# A nanobody interface on a bAvd-like protein

The target is a bAvd-like domain-containing protein from Campylobacterales.

Target sequence: MNENYPIIVKSYSLSLWYIKKIEKLPKNHRYTLGEKIQHSLIELLMTLSDTIYSKDKANLLLRANQEIERLRLLTKLLKDLSILSSDNHRFIISALNEIGQMIGGWKKTLT

Starting nanobody, numbered sequentially along its chain: QVQLVESGGGLVQPGRSLRLSCAASGYILSIFPVAWYRQAPGKQRELVASIQSLGKTDYADSVKGRFTISRDNGKNTVYLQMNSLKPEDTAVYYCNVPLEDYWGQGTQVTVSS

Modelled complex:
């Protein structure tokens, strides 16, 4: 893993953990809510990775924040449906908040 | 684990062209950005060109209009087409991806009369 980009490392680790949880969801949620979560996790990881080499970092960081908010909402929905435990919800939200703080810090270096 | 191998360098006269290749093992090239860097003797590595996961490209001002980065996902390979080469382009060229901090041997490009 590339330790020079801790935001990529954290996003990859969350994605790996969360996708494994999605694989264990009941079928009626796995291919609906689970698929949307997996899509957002992959989009977040791809968008953050693209930011490293991009000249237009501000636009990509805005898109990454949008994926963070989508993931927060979908994660809350899983918790409210009693599909996701309170402990798992807390873990995911803490990781998303940390990534969000890293996005904010990165944005500040652009001004 | 991703491994990247650069090839296609050589000695050419100014104004000529070269095509560099970056071959990868694994499937990272289909979903991650790839960048070409170069390093001249006694200088820092500099970003030359990049291609985003969905195909958007960026170039350093010094090469814009002369160099073209492209990707062939079927061959898991990224290319750098270098036209109108100048002595200032002389460097070792490397490809890189963000997930791995891997720097191979690179491929030497020398532009000299």
């Amino acid at each position: 893993m590339n330790e020079n980009y801790p935001i990529i490392v954290k996003s990859y680790s969350l994605s790996l953990w969360y996708i494994k949880k999605i694989e264990k969801l009941p079928k009626n949620h796995r291919y609906t809510l689970g698929e949307k979560i997996q899509h957002s996790l992959i989009e977040l990881l791809m968008t953050l990775s693209d930011t490293i080499y991009s000249k237009d970092k501000a636009n990509l960081l805005l898109r990454a924040n949008q994926e963070i908010e989508r993931l927060r909402l979908l994660t809350k929905l899983l918790k409210d449906l009693s599909i996701l435990s309170s402990d798992n919800h807390r873990f995911i939200i803490s990781a998303l908040n940390e990534i969000g703080q890293m996005i904010g810090g990165w944005k500040k270096t652009l001004t | 684990q991703v491994q990247l191998v650069e090839s296609g360098g050589g000695l050419v006269q100014p104004g000529r062209s070269l095509r560099l290749s970056c071959a990868a093992s694994g499937y990272i090239l289909s979903i991650f950005p790839v960048a070409w860097y170069r390093q001249a003797p006694g200088k820092q590595r500099e970003l030359v060109a990049s291609i985003q996961s969905l195909g958007k490209t960026d170039y350093a001002d010094s090469v814009k209009g002369r160099f073209t980065i492209s990707r062939d996902n079927g061959k898991n390979t990224v290319y750098l087409q270098m036209n109108s080469l100048k002595p200032e382009d002389t460097a070792v060229y490397y490809c890189n991806v963000p997930l791995e901090d891997y720097w191979g041997q690179g491929t030497q490009v020398t532009v000299s009369s």

All structures and binding effects described here are computed predictions, and none has been measured.

## The CDR2 and CDR3 loops

The first design changes the binder's Gln52 to Asn, Ser53 to Thr and Glu100 to Met. In CDR2, Gln52 rests against the target's Asp50 and Ser53 hydrogen-bonds to it, while Glu100 in CDR3 grazes the target's N-terminus. These mutations may make the binder less potent than the starting design. No reliable pose emerges, so the loss cannot be traced to a contact, and the starting sequence stays.

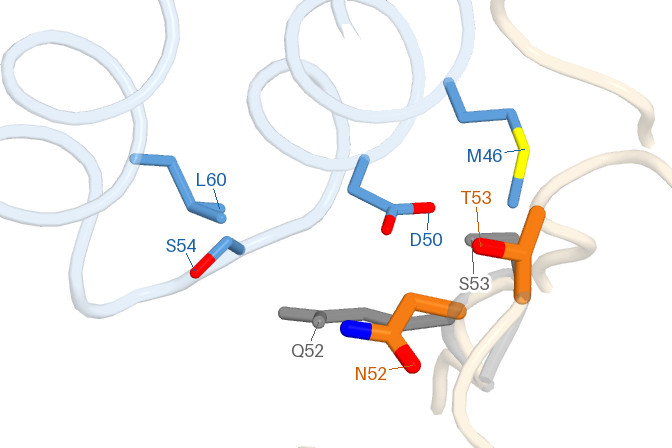
Gln52 to Asn and Ser53 to Thr, overlaid on the earlier pose, with old side chains gray, new ones orange and target Met46, Asp50, Ser54 and Leu60 blue. Only one of the repeated predictions is pictured each time, with dashes for its possible hydrogen bonds; the text follows the consensus of the predictions, so the two can differ.

In CDR3, the next design changes Asn96 to Leu, Asp101 to Val and Tyr102 to Thr. Asn96 hydrogen-bonds to the target's Tyr53, Asp101 touches the target's Asn2, and Tyr102 has no lasting partner. The set is predicted to give a better binder and becomes the best design so far. The new side chains hardly reach the target, but the pose shifts: binder Phe32 meets target Tyr12, and binder Asp58 forms a salt bridge with target Lys55. The benefit may therefore be indirect, and no single mutation can claim it.

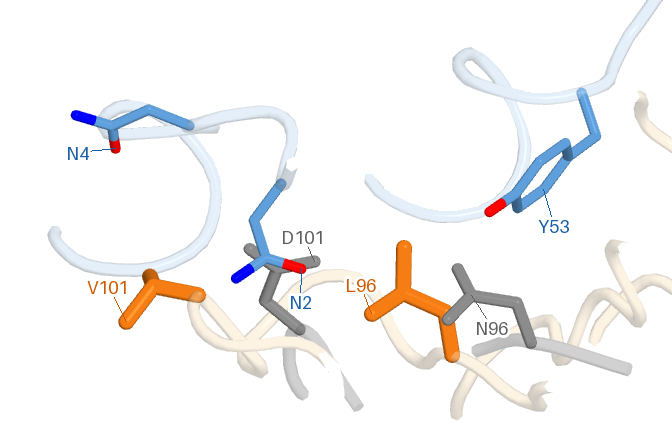
Asn96 to Leu and Asp101 to Val, with target Asn2, Asn4 and Tyr53.

Leu54 to Lys replaces a CDR2 side chain that lies against the target's Met46. In the prediction, this design outperforms the best so far and is carried forward. Lys54 forms a salt bridge with the target's Glu43, and binder Ser50 gains a hydrogen bond to the backbone of target Tyr53. A long, positive side chain probably suits this acidic stretch of helix better than a hydrocarbon does.

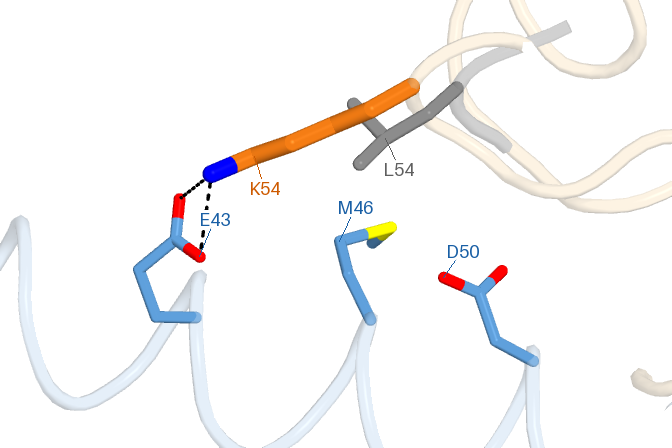
Leu54 to Lys, with target Glu43, Met46 and Asp50.

## Around the target's Tyr53 and Asp50

Asp58 to Leu and Tyr59 to Arg in CDR2 come with Pro98 to Ile in CDR3. Asp58 hydrogen-bonds to the target's Ser54 and Lys55, Tyr59 bonds to that lysine through its backbone, and Pro98 sits against target Ser49, Ile52 and Tyr53. The resulting interface is plausibly far less stable, and the design is dropped. The binder cannot be placed with confidence. Leucine lacks aspartate's hydrogen-bonding groups and isoleucine lacks proline's rigidity, so either loss could contribute.

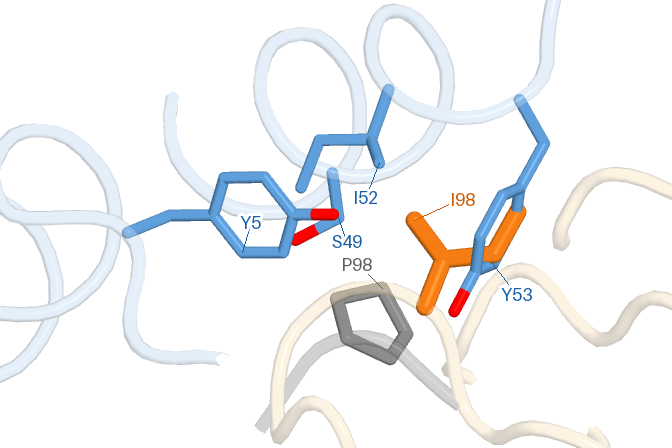
Pro98 to Ile, overlaid on the earlier pose, with target Tyr5, Ser49, Ile52 and Tyr53.

Ser50 to Leu alters a CDR2 residue that touches the target's Tyr53 and hydrogen-bonds to its backbone. The mutation may weaken binding relative to the best design so far, and it is not kept. Leu50 still touches the tyrosine but makes no hydrogen bond, and binder Tyr37 loses its own contact with that residue. The larger side chain may crowd a space already well filled.

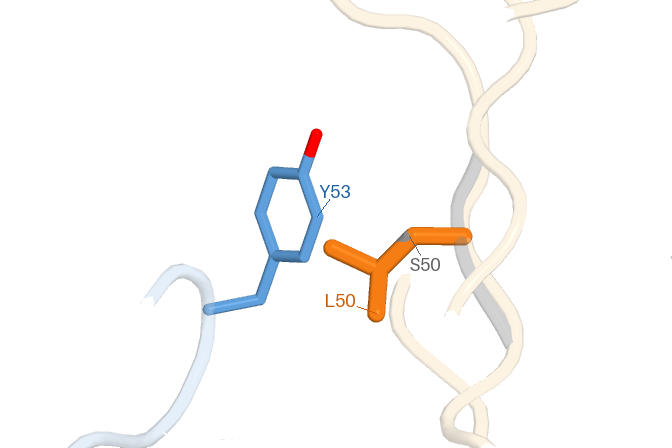
Ser50 to Leu beside target Tyr53, with the old binder overlaid on the new pose.

Another design combines Ser50 to Glu, Tyr59 to Gly and Pro98 to Lys. Ser50 and Pro98 both touch the target's Tyr53, and Tyr59's backbone bonds to the target's Lys55. Against the best design so far, the prediction is a much poorer binder, which is discarded. There is no dependable pose to inspect. Burying charges around an aromatic ring is a possible cause, as is the flexibility that glycine adds.

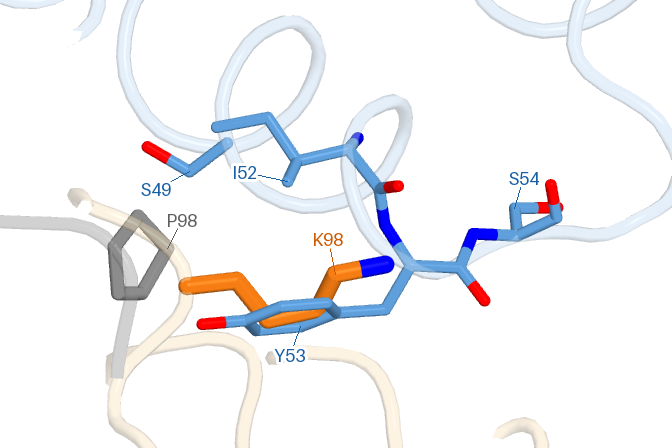
Pro98 to Lys, overlaid on the earlier pose, with target Ser49, Ile52, Tyr53 and Ser54.

Thr102 to Ser removes a methyl group from a CDR3 residue that just brushes the target's Asn2. The computed result roughly matches the best design so far, so threonine stays. Ser102 makes no persistent contact, and the methyl group seems to matter little at this margin.

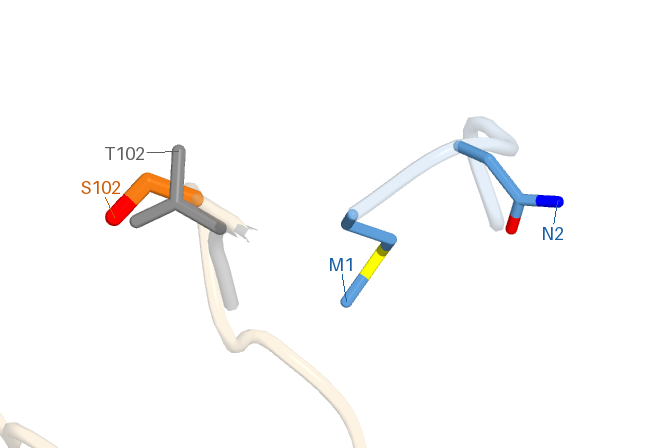
Thr102 to Ser, with target Met1 and Asn2.

Gln52 to Asn and Ser53 to Thr return, now with Val101 to Asp. Gln52 touches the target's Asp50, Ser53 bonds to it and touches target Met46, and Val101 skims the target's N-terminus. This interface is plausibly much less stable, and the mutations are left behind. Asn52 and Thr53 keep those contacts, but the pose shifts, and binder Phe32, Pro33 and Tyr37 each lose one. The CDR2 pair has now appeared in two weaker predictions, although the restored aspartate may share the blame here.

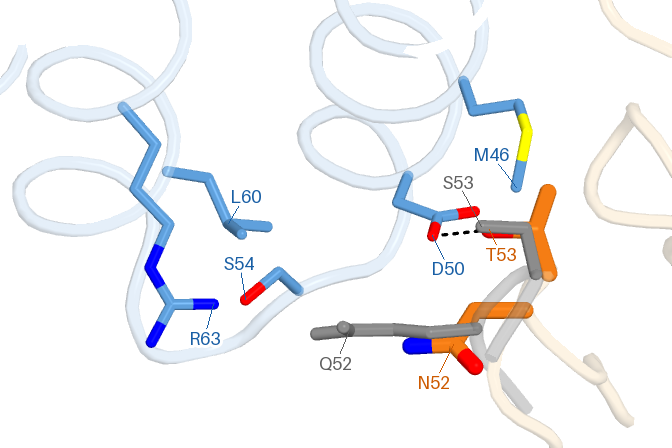
Gln52 to Asn and Ser53 to Thr, with target Met46, Asp50, Ser54, Leu60 and Arg63.

## The helix face and its margins

Pro33 to Val changes a CDR1 residue lying against the target's Ser49 and Asp50. This mutation may make the binder more potent, and it enters the best design so far. Val33 touches target Ser49 and Tyr53, and its backbone hydrogen-bonds to the serine. The pose shifts, with binder Tyr37 gaining a hydrogen bond to that tyrosine as binder Ser50 loses one. Valine probably helps by supplying the backbone NH that proline lacks while staying compact.

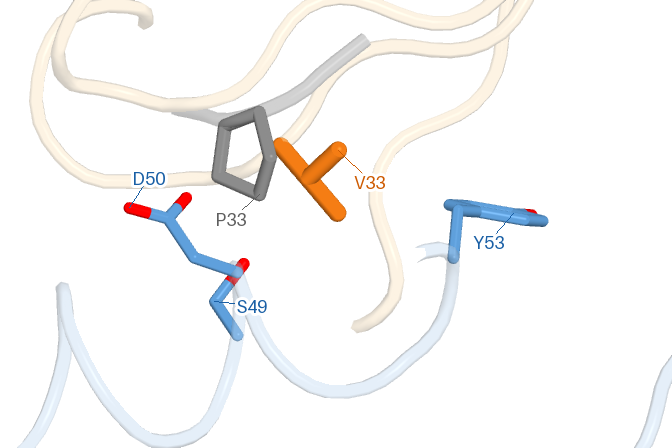
Pro33 to Val, with target Ser49, Asp50 and Tyr53.

The following design changes Ser53 to Glu, Asp58 to Phe and Leu99 to Phe. Ser53 bonds to the target's Asp50, Asp58 pairs with target Lys55, and Leu99 in CDR3 lies on target Val9 and Tyr12. The set is predicted to leave a far poorer binder and is rejected. No credible pose is found. Glutamate would put a negative charge beside the target's aspartate, and Phe58 cannot form a salt bridge, though neither effect is isolated.

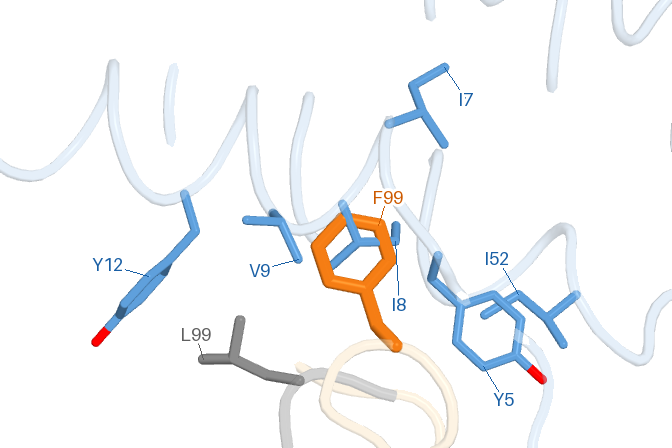
Leu99 to Phe, overlaid on the earlier pose, with target Tyr5, Ile8, Val9, Tyr12 and Ile52.

Ser50 to Gly is combined with Leu96 to Phe and Val101 to Leu. Ser50 touches the target's Tyr53, Leu96 grazes the target's Asn2, and Val101 has no regular partner. The design falls far below the best so far in the prediction and is set aside. Its placement on the target is uncertain, so contacts offer no explanation.

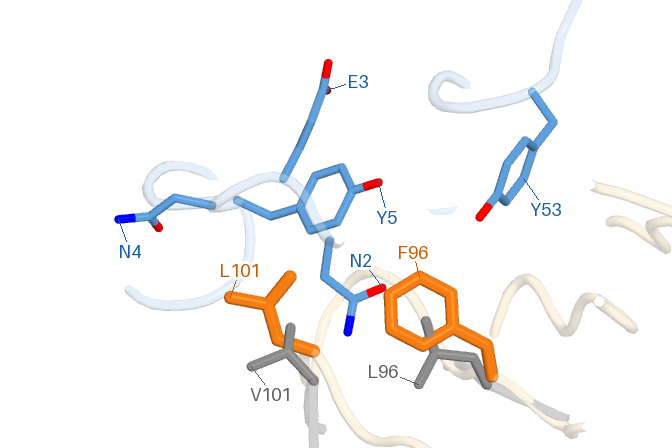
Leu96 to Phe and Val101 to Leu, overlaid on the earlier pose, with target Asn2, Glu3, Asn4, Tyr5 and Tyr53.

Val101 to Tyr puts an aromatic ring at that same unengaged CDR3 position. The interface is plausibly about as stable as before, and valine is retained. Tyr101 touches the target's Glu3, and their backbones share a hydrogen bond. Contacts with a chain end may be worth little if that end is mobile.

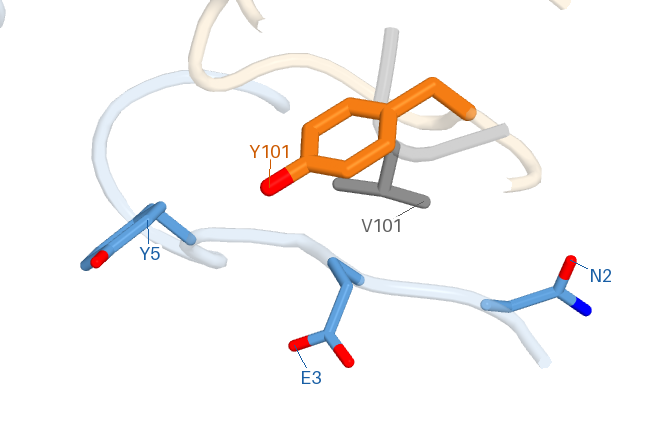
Val101 to Tyr, with target Asn2, Glu3 and Tyr5.

## The acidic and hydrophobic patches

Gln52 to Leu, Lys54 to Arg and Leu96 to Ser form the next design. Gln52 touches the target's Asp50, Lys54 pairs with target Glu43 and lies along Met46, and Leu96 brushes target Asn2. Together they may reduce binding potency, and they are not adopted. Arg54 forms salt bridges with target Glu43 and Asp50 and a hydrogen bond to Thr47, but sits near the target's positive Arg63. Binder Asp58 loses its salt bridge, and Leu52 places hydrocarbon against the target's aspartate. Either could offset the new bonds.

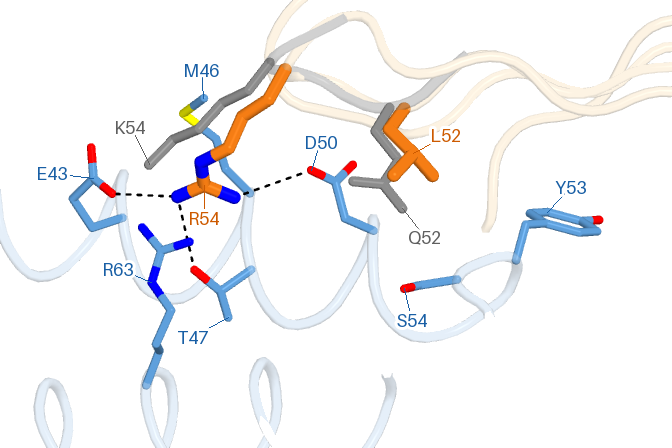
Gln52 to Leu and Lys54 to Arg, with target Glu43, Met46, Thr47, Asp50 and Arg63.

Tyr27 to His in CDR1 accompanies Val97 to Lys and Leu99 to Met in CDR3. Only Leu99 has steady partners, the target's Val9 and Tyr12. The prediction is a better binder, which becomes the best design so far. His27 and Lys97 stay clear of the target, while Met99 keeps both contacts and also reaches target Ile8. Binder Val33 gains a contact with target Ile52. Flexible methionine may fit this hydrophobic patch better, but the credit belongs to the set.

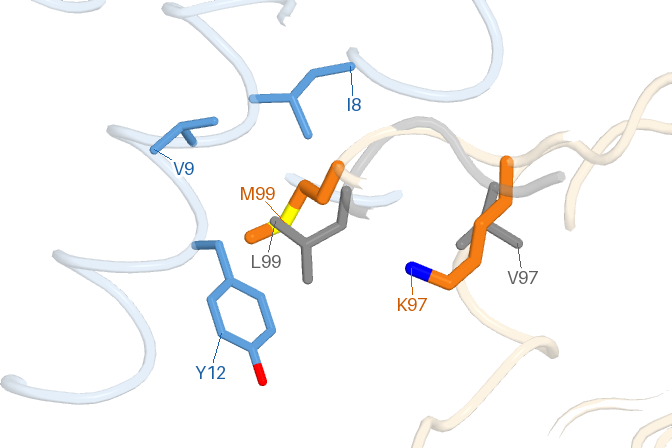
Val97 to Lys and Leu99 to Met, with target Ile8, Val9 and Tyr12.

Lys54 to Arg is now made alone, replacing a side chain that pairs with the target's Glu43, touches Met46 and lies near Arg63. Its predicted binding is about level with the best design so far, so lysine stays. Arginine again adds bonds to target Asp50 and Thr47, apparently without net benefit. Either positive residue seems to serve, which suggests that the earlier loss with Arg54 came from its companion mutations.

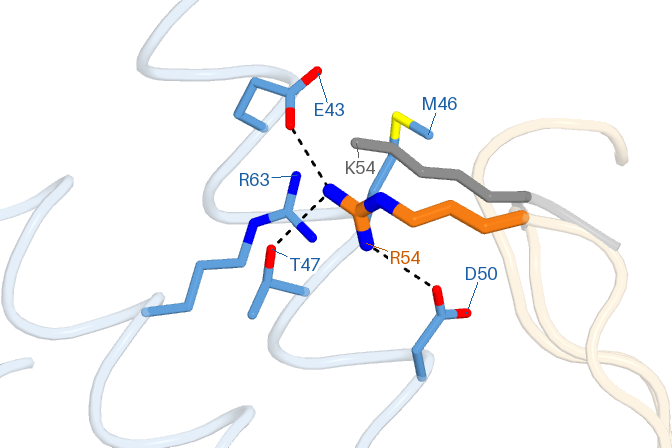
Lys54 to Arg, with target Glu43, Met46, Thr47, Asp50 and Arg63.

## CDR1 and its neighbors

Ile31 to Leu and Phe32 to Leu in CDR1 are joined by Tyr59 to Ser. Ile31 touches the target's Met46, Phe32 meets target Tyr12, and Tyr59 grazes target Lys55. The interface is plausibly far less stable, and the design is dropped. Leu31 keeps its partner, Leu32 lies against target Leu45 and Ser49 instead of the tyrosine, and Ser59 loses touch. Giving up the aromatic pairing may be costly, though binder Ile28 now reaches that tyrosine and no mutation is isolated.

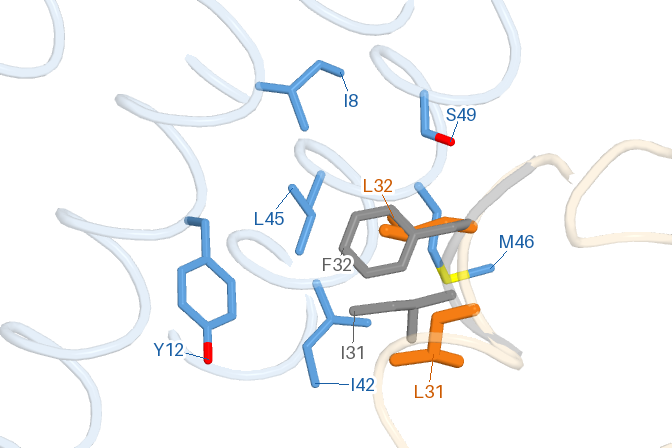
Ile31 to Leu and Phe32 to Leu, with target Tyr12, Leu45, Met46 and Ser49.

Another design changes Val33 to Leu, Ser50 to Asn and Val101 to Ile. Val33 fits against the target's Ser49, Ile52 and Tyr53, Ser50 touches the same tyrosine, and Val101 is unengaged. The set may make the binder far less potent and is not kept. Ile101 reaches target Asn4. Leu33 retains the backbone hydrogen bond but loses target Ile52, and binder Ala35 and Tyr37 no longer rest against the tyrosine. Two enlarged side chains probably disturb the fit around its ring.

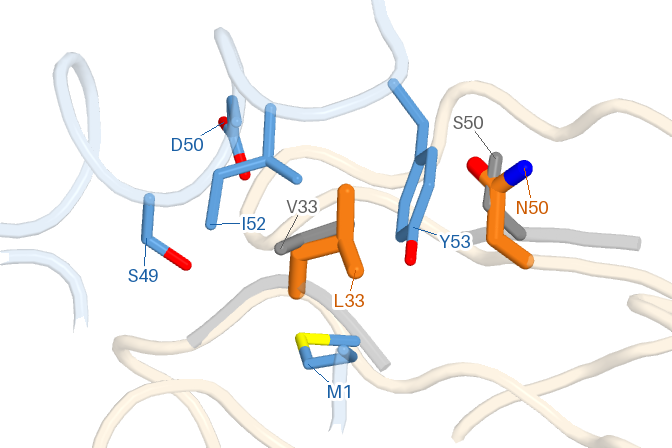
Val33 to Leu and Ser50 to Asn, with target Ser49, Asp50, Ile52 and Tyr53.

Val33 to Glu comes with Gln52 to Asn and Lys54 to Tyr. Val33 bonds to the target's Ser49, Gln52 touches target Asp50, and Lys54 pairs with target Glu43. A much poorer binder is predicted, and the best design so far stands. The model finds no trustworthy pose. Adding a negative charge and removing a positive one opposite an acidic helix is a likely contributor.

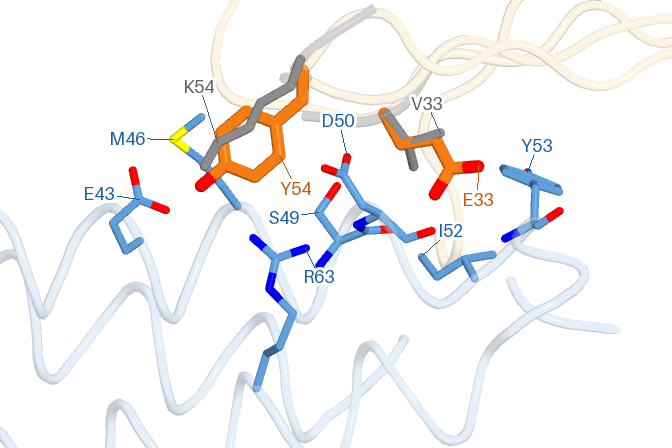
Val33 to Glu and Lys54 to Tyr, overlaid on the earlier pose, with target Glu43, Met46, Ser49, Asp50 and Tyr53.

## What the target asks of a binder

The overall best design carries Tyr27 to His, Pro33 to Val, Leu54 to Lys, Asn96 to Leu, Val97 to Lys, Leu99 to Met, Asp101 to Val and Tyr102 to Thr. It is predicted to bind far better than the starting nanobody, with a confidently modelled interface.

Final sequence: QVQLVESGGGLVQPGRSLRLSCAASGHILSIFVVAWYRQAPGKQRELVASIQSKGKTDYADSVKGRFTISRDNGKNTVYLQMNSLKPEDTAVYYCLKPMEVTWGQGTQVTVSS

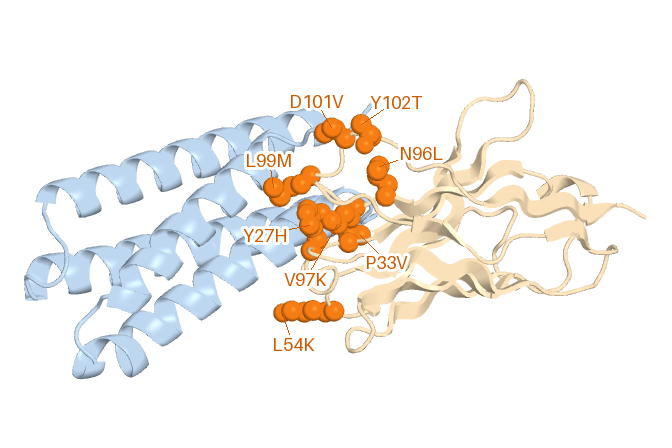
The final complex, with the target pale blue, the binder pale orange and the side chains that differ from the start as orange spheres.

The predictions favor a close fit around the target's Tyr53, provided by binder Val33, Ala35, Tyr37, Leu47 and Ser50. Position 33 does best with a compact hydrophobic residue whose backbone can bond to target Ser49, and position 50 with a small serine.

On the polar side, they favor Lys or Arg at binder position 54 facing target Glu43, Gln52 and Ser53 against target Asp50, and Asp58 opposite target Lys55. Hydrophobic contact comes from binder Ile31 on target Met46, Phe32 on target Tyr12, and Pro98 and Met99 across target Ile8, Val9, Tyr12 and Ile52. Apart from positions 33, 50 and 54, these preferences rest on combined mutations or modelled contacts.

The predictions discourage extra bulk or charge around the target's Tyr53, acidic residues near its Glu43 and Asp50, and replacing binder Pro98 or Asp58, although most of those changes were made only in groups. Extra contacts with the target's N-terminus bring no evident gain.